# Mutations in a nanobody designed against LYR motif-containing protein 9

## The starting design

The starting nanobody (VHH) sits against helices of LYR motif-containing protein 9 from Digenea, using mainly its CDR2 and CDR3 loops. All structures and binding changes described here come from computer prediction rather than experiment.

Target sequence, possibly one domain of the protein: MSTPRTPLGLYLYLLRKVRQLPPDVQEHYRHHIRQQFNSHADEDDAGRIQQIIHKAVDDMNWLLKKVRIEFTKNLF

Starting nanobody: QVQLQESGGGLVQAGGSLRLSCAASGRTSSIINIGWFRQAPGKEREFVATVVWVPDITVYADFVKGRFTLSRDNAKNMVYLQMNSLKPEDTAVYYCGANVDFLPGVGSSRYNYWGQGTQVTVSS

Folding the sequences together gives this model.
């Protein structure tokens, strides 16, 4: 999955990644992602947009990593 | 829109214990994670521990090494940091921060709201 470069690309990227979370967690993050994108709809500074994208991608990967570790502990 | 209040700091001898509390009020339903940070004089604020609200995961900085335990009481919007086996190098002002952004994280720049801080002093 390629790294997103646009706000729409980021939105779709995050929604796809949310599917890797446990089912009971997915709707929570889907809701927050939608709310945050609605509240940032007016952002037009290209540099700030790229900073937001970079941060969001890093944070999603961090969350997936932590959930995978915790899920593994529950199996053992 | 979120207010945070720390409590529980104080003076303790090395090897002792303290329990810090962080009370959240206001728009608490928007909180993604709450984290504890600390700052000693002349140093940058450093991450200690965080709890991700959903699915309720705790993450600790490496220096904690099992000495601190973070817990929460959802009904009271409280987060606790139980600090055991305290060392003089744990001396700092401890802050709780709340992240209401897209996703949880540990960097201090991800936190939108901060408490006033509570002093922890560990004597040798």

Numbering is sequential along each chain, not by an antibody scheme. CDR2 lies across target V25, Y29, W62 and V67. In CDR3, F102, L103 and P104 pack against the helices, while D101 and R110 form salt bridges with target K55 and D59, respectively. Each candidate is made from, and compared with, the current lead, initially this design. All mutations are in the nanobody.

## F102L

F102 in CDR3 rests on target Q36, F37 and H40. Leucine raises predicted affinity, and this candidate becomes the current lead. L102 leaves H40, reaches target L14 and I33, and makes a backbone hydrogen bond to H32. Access to those hydrophobic side chains probably explains the gain.

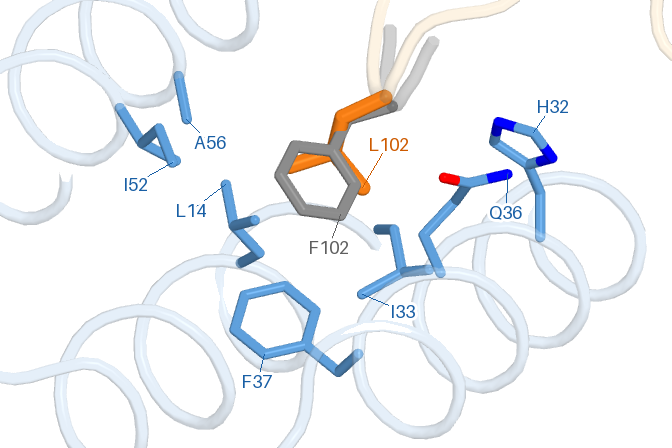
F102L beside target L14, I33, Q36 and F37, with the old side chain gray, the new one orange and target residues blue. Only one of the repeated predictions is pictured each time, with dashes for its possible hydrogen bonds; a bond that most other predictions lack is treated as absent in the text.

## P55L

P55 in CDR2 touches target V25 and V67. With leucine, predicted affinity is lower. L55 gains target P22, Y29 and L63 but leaves V67, and neighboring V54 loses its hold on Y29. Proline may keep the loop in a useful shape.

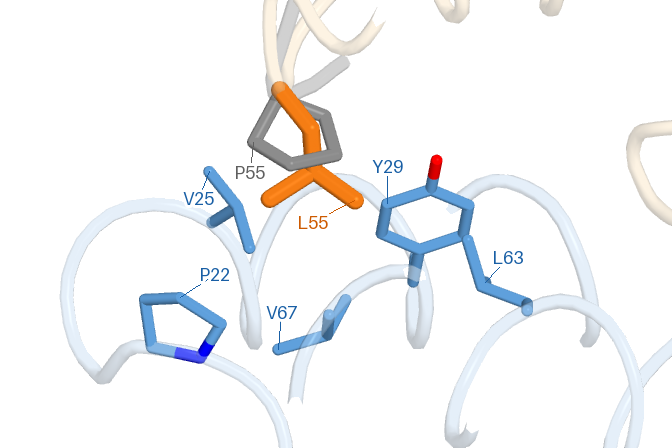
P55L with target P22, V25, Y29, L63 and V67.

## P55Y and L103Y

This candidate replaces both P55 and CDR3's L103, which packs against target Y29, A56, D59 and M60. Predicted affinity falls sharply, and no reliable binding arrangement emerges. Either tyrosine could crowd the interface, but their effects cannot be separated.

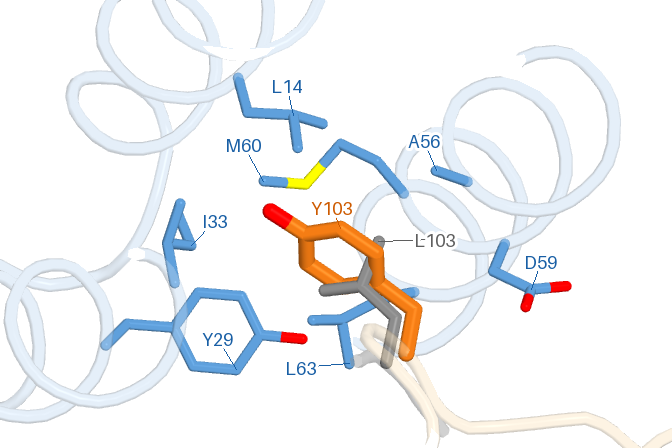
L103Y among target Y29, A56, D59 and M60.

## P104L

P104 in CDR3 lies against target Y29, W62 and L63. Leucine lowers predicted affinity. L104 merely grazes target H40, and nanobody I32 and V59 also lose contacts, suggesting that proline helps position the loop.

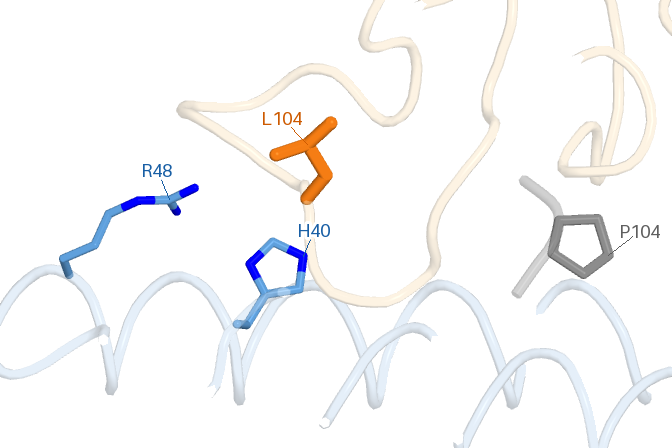
P104L near target H40 and R48, with the old binder laid onto the new pose.

## G105M

G105 in CDR3 only brushes target W62. The methionine candidate has much lower predicted affinity. Its placement is uncertain, possibly because this turn cannot accommodate a long side chain.

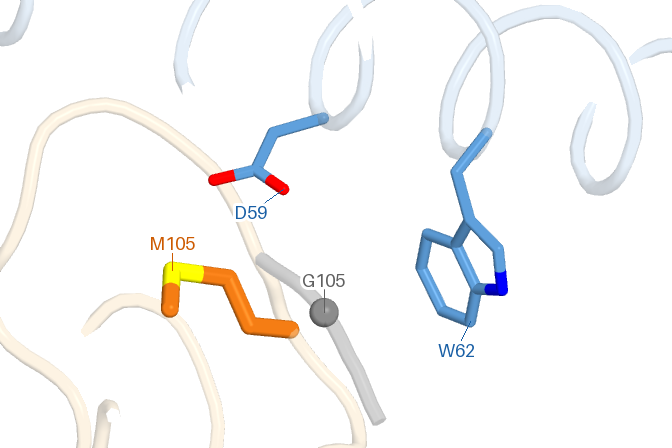
G105M beside target D59 and W62.

## L102F and G105S

Phenylalanine returns in place of L102, which touches target L14, I33, Q36 and F37, and serine replaces G105 near W62. Predicted affinity is about the same, so the current lead stays. F102 trades L14 and I33 for H40 and I52, while S105 lightly touches D59 and W62. Serine may offset the earlier disadvantage of phenylalanine, though it is not tested alone.

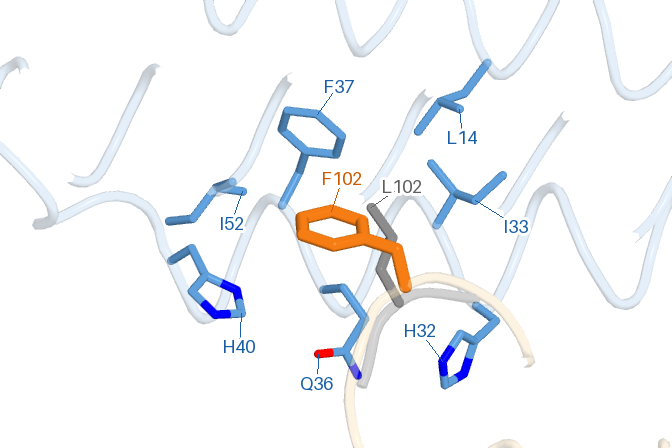
L102F with target L14, I33, Q36, F37, H40 and I52.

## V52W

V52 in CDR2 packs against target W62. Tryptophan brings a steep drop in predicted affinity. The complex cannot be placed with confidence, and the large ring probably exceeds the space available.

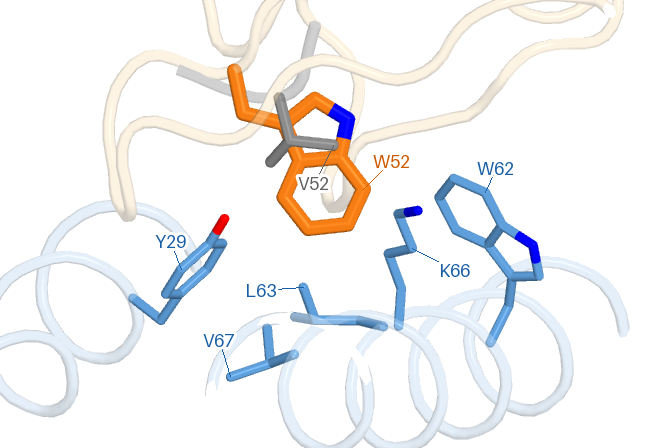
V52W near target Y29, W62, L63 and K66.

## L103P

L103 sits among target Y29, A56, D59 and M60. With proline here, predicted affinity is far lower. No dependable pose results. Proline shortens the side chain and restricts the backbone, and either could undo leucine's fit.

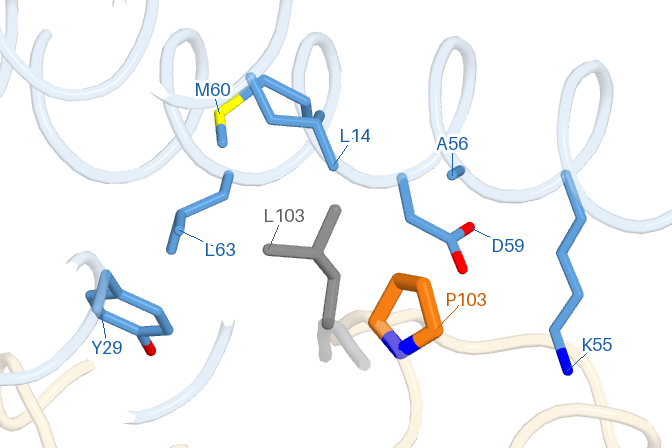
L103P near target Y29, A56, D59 and M60, with the variant laid onto the earlier design's pose.

## V54E

V54 in CDR2 contacts target V25, H28 and Y29, with a backbone hydrogen bond to Y29. Predicted affinity declines with glutamate. E54 keeps that bond but no longer packs on Y29, and nanobody L102 loses its bond to H32. A charge is probably unwelcome on this partly hydrophobic patch.

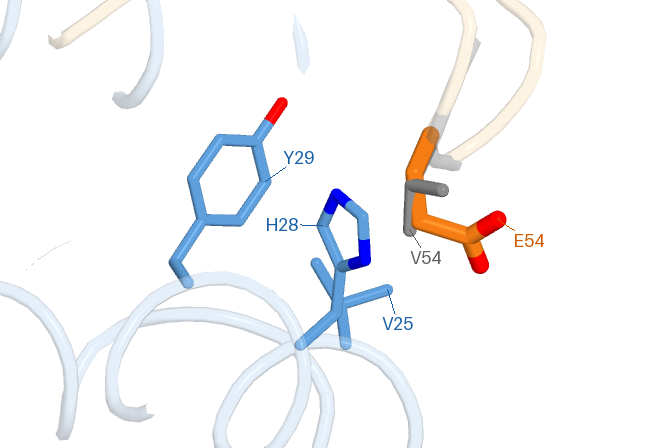
V54E with target V25, H28 and Y29.

## D101G and G105S

D101 in CDR3 forms a salt bridge with target K55 and a backbone hydrogen bond to H32, while G105 skims W62. Together, the mutations give much higher predicted affinity, and both enter the current lead. G101 keeps the backbone bond but loses the salt bridge, and S105 lightly touches D59 and W62. These contacts do not explain the gain. Glycine may let the loop relax, but neither mutation can be credited alone.

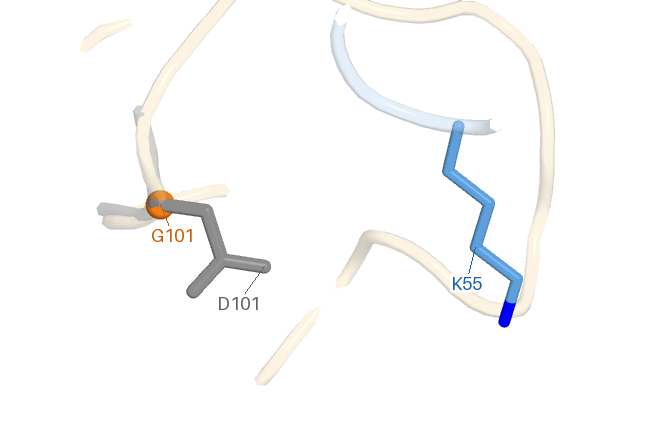
D101G beside target K55.

## P104M

In the current lead, P104 packs against target Y29 and L63. Methionine sends predicted affinity far lower. The pose shifts: M104 moves to target Q36, and L103 takes over L102's contacts with Q36 and F37. As with leucine, losing proline appears to unseat the loop.

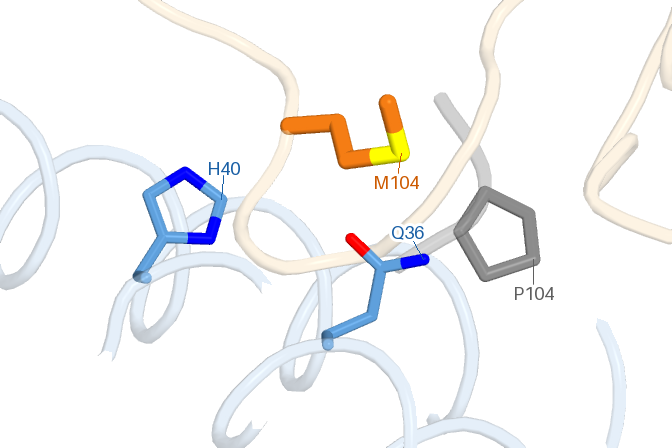
P104M near target Q36 and H40, with the old binder laid onto the new pose.

## S105R

S105 makes only light contact with target D59 and W62. Predicted affinity is much lower with arginine. R105 packs against both and forms a salt bridge with D59, so its own contacts do not account for the loss. As with methionine, a long side chain may strain the turn.

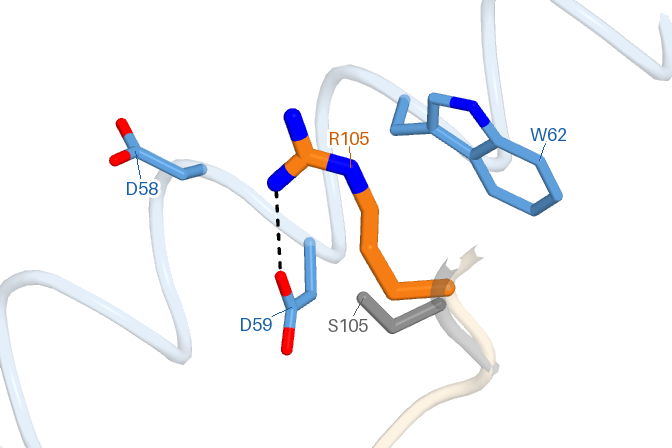
S105R with target D58, D59 and W62.

## I57L

I57 in CDR2 lies along target K66, V67 and E70. Leucine reduces predicted affinity severely. No trustworthy pose remains to show why, though isoleucine's branching near the backbone may matter for packing or loop shape.

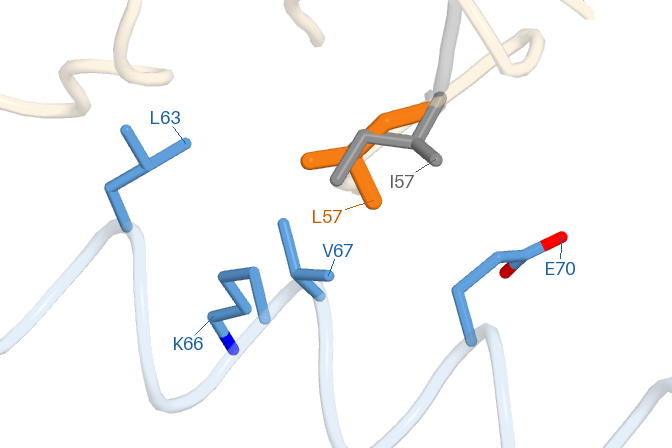
I57L near target K66, V67 and E70, with the variant laid onto the earlier design's pose.

## L102Y

L102 occupies the site formed by target L14, I33, Q36 and F37. Predicted affinity is higher with tyrosine, making this candidate the current lead. Y102 keeps that packing and adds target L10, I52 and A56, probably filling the pocket more completely. Its backbone bond to H32 is lost, while nanobody V100 gains one to Q36.

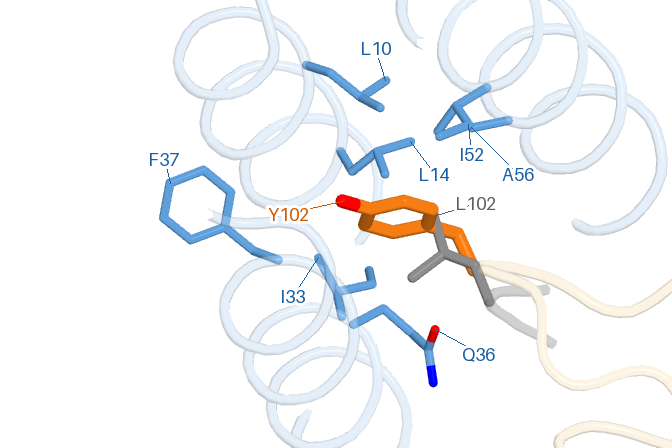
L102Y among target L10, L14, I33, Q36, F37, I52 and A56.

## Y102R

Y102 spans the pocket that includes target L10, L14, I33, F37 and I52. Arginine makes predicted affinity much lower. R102 only grazes target H32 and Q36, consistent with a charged group staying out of a largely hydrophobic site.

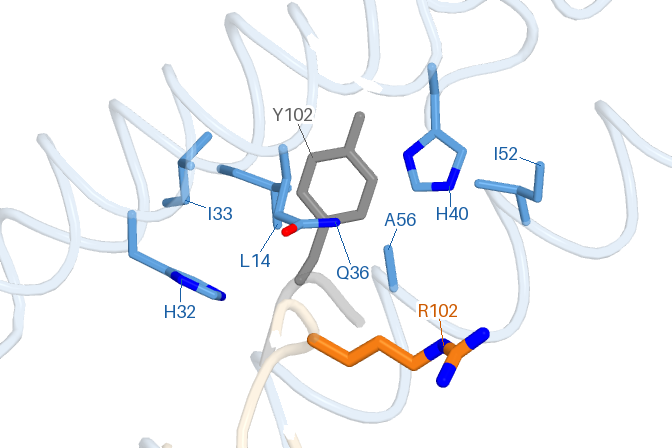
Y102R with target L14, H32, I33, Q36 and I52.

## S29W and I32M

In CDR1, S29 brushes target H32 and Q35, and I32 packs against target Y29 and H32. The double mutation lowers predicted affinity greatly. W29 finds no stable target contact, while M32 keeps isoleucine's partners. The cause is unclear and could lie with either change.

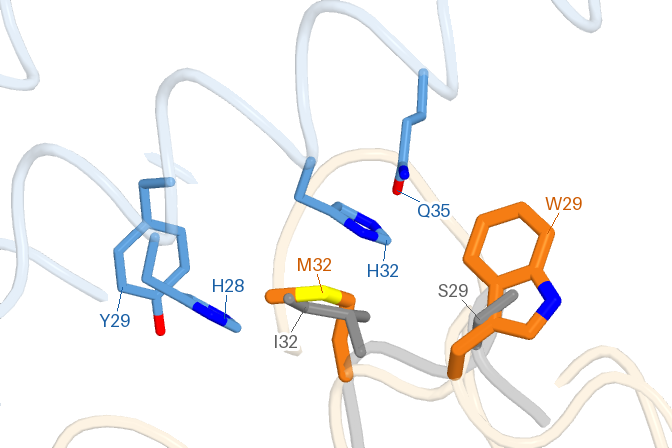
I32M and S29W near target H28, Y29, H32 and Q35.

## V54I

V54 rests on target V25, H28 and Y29. Isoleucine leaves predicted affinity essentially unchanged, and valine is retained. Like glutamate, I54 keeps the backbone bond to Y29 but loses the packing there, which suggests that glutamate's charge is what sets it apart.

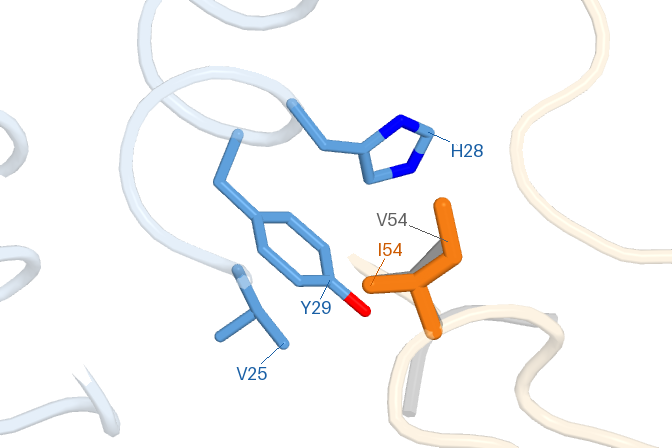
V54I with target V25, H28 and Y29.

## I32N and Y102F

I32 touches target Y29 and H32, and Y102 reaches into the pocket as far as target L10. With both replaced, predicted affinity is far lower. N32 hydrogen-bonds to H32 but leaves Y29, and F102 loses L10, L14 and I33. Either loss of packing could be responsible.

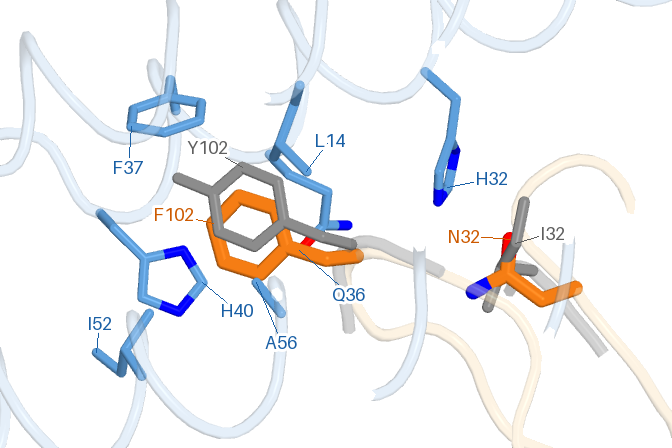
Y102F and I32N with target L14, H32, Q36, F37, H40 and I52.

## The final design

The best design overall is the L102Y candidate, which differs from the start by D101G, F102Y and G105S. Its predicted affinity is much higher than the starting design's, and its interface is modelled with confidence.

Final nanobody: QVQLQESGGGLVQAGGSLRLSCAASGRTSSIINIGWFRQAPGKEREFVATVVWVPDITVYADFVKGRFTLSRDNAKNMVYLQMNSLKPEDTAVYYCGANVGYLPSVGSSRYNYWGQGTQVTVSS

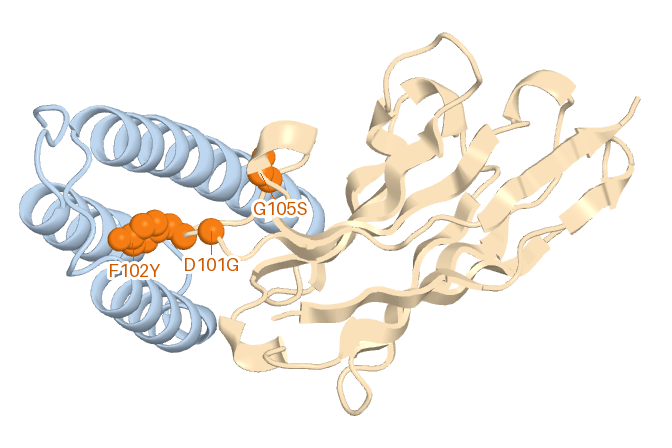
The final complex, with the target pale blue, the nanobody pale orange and side chains that differ from the start as orange spheres.

## What the predictions favor

The predictions favor an uncharged side chain at nanobody position 102 that reaches target L14 and I33. Tyrosine does best, followed by leucine, while phenylalanine misses those residues. Around it, they favor leucine at 103 against target Y29, D59 and M60, proline at 104 against Y29 and L63, and small residues at 101 and 105, where glycine and serine improve predicted affinity as a pair. R110 keeps its salt bridge with target D59, although it is never varied.

In CDR2, the preference is for closely fitting nonpolar residues: V52 on target W62, valine or isoleucine at 54 on V25 and H28, P55 on V25 and V67, and I57 on V67 and E70. In CDR1, I32 on target Y29 and H32 is worth keeping, though it is only changed in double mutants.

The predictions argue against charge at 54 or 102, bulk at 52 or 105, proline at 103, leucine at 57, and replacing either proline at 55 or 104. Salt bridges alone are a poor guide here: predicted affinity rises in a candidate that loses one and falls in a candidate that gains one.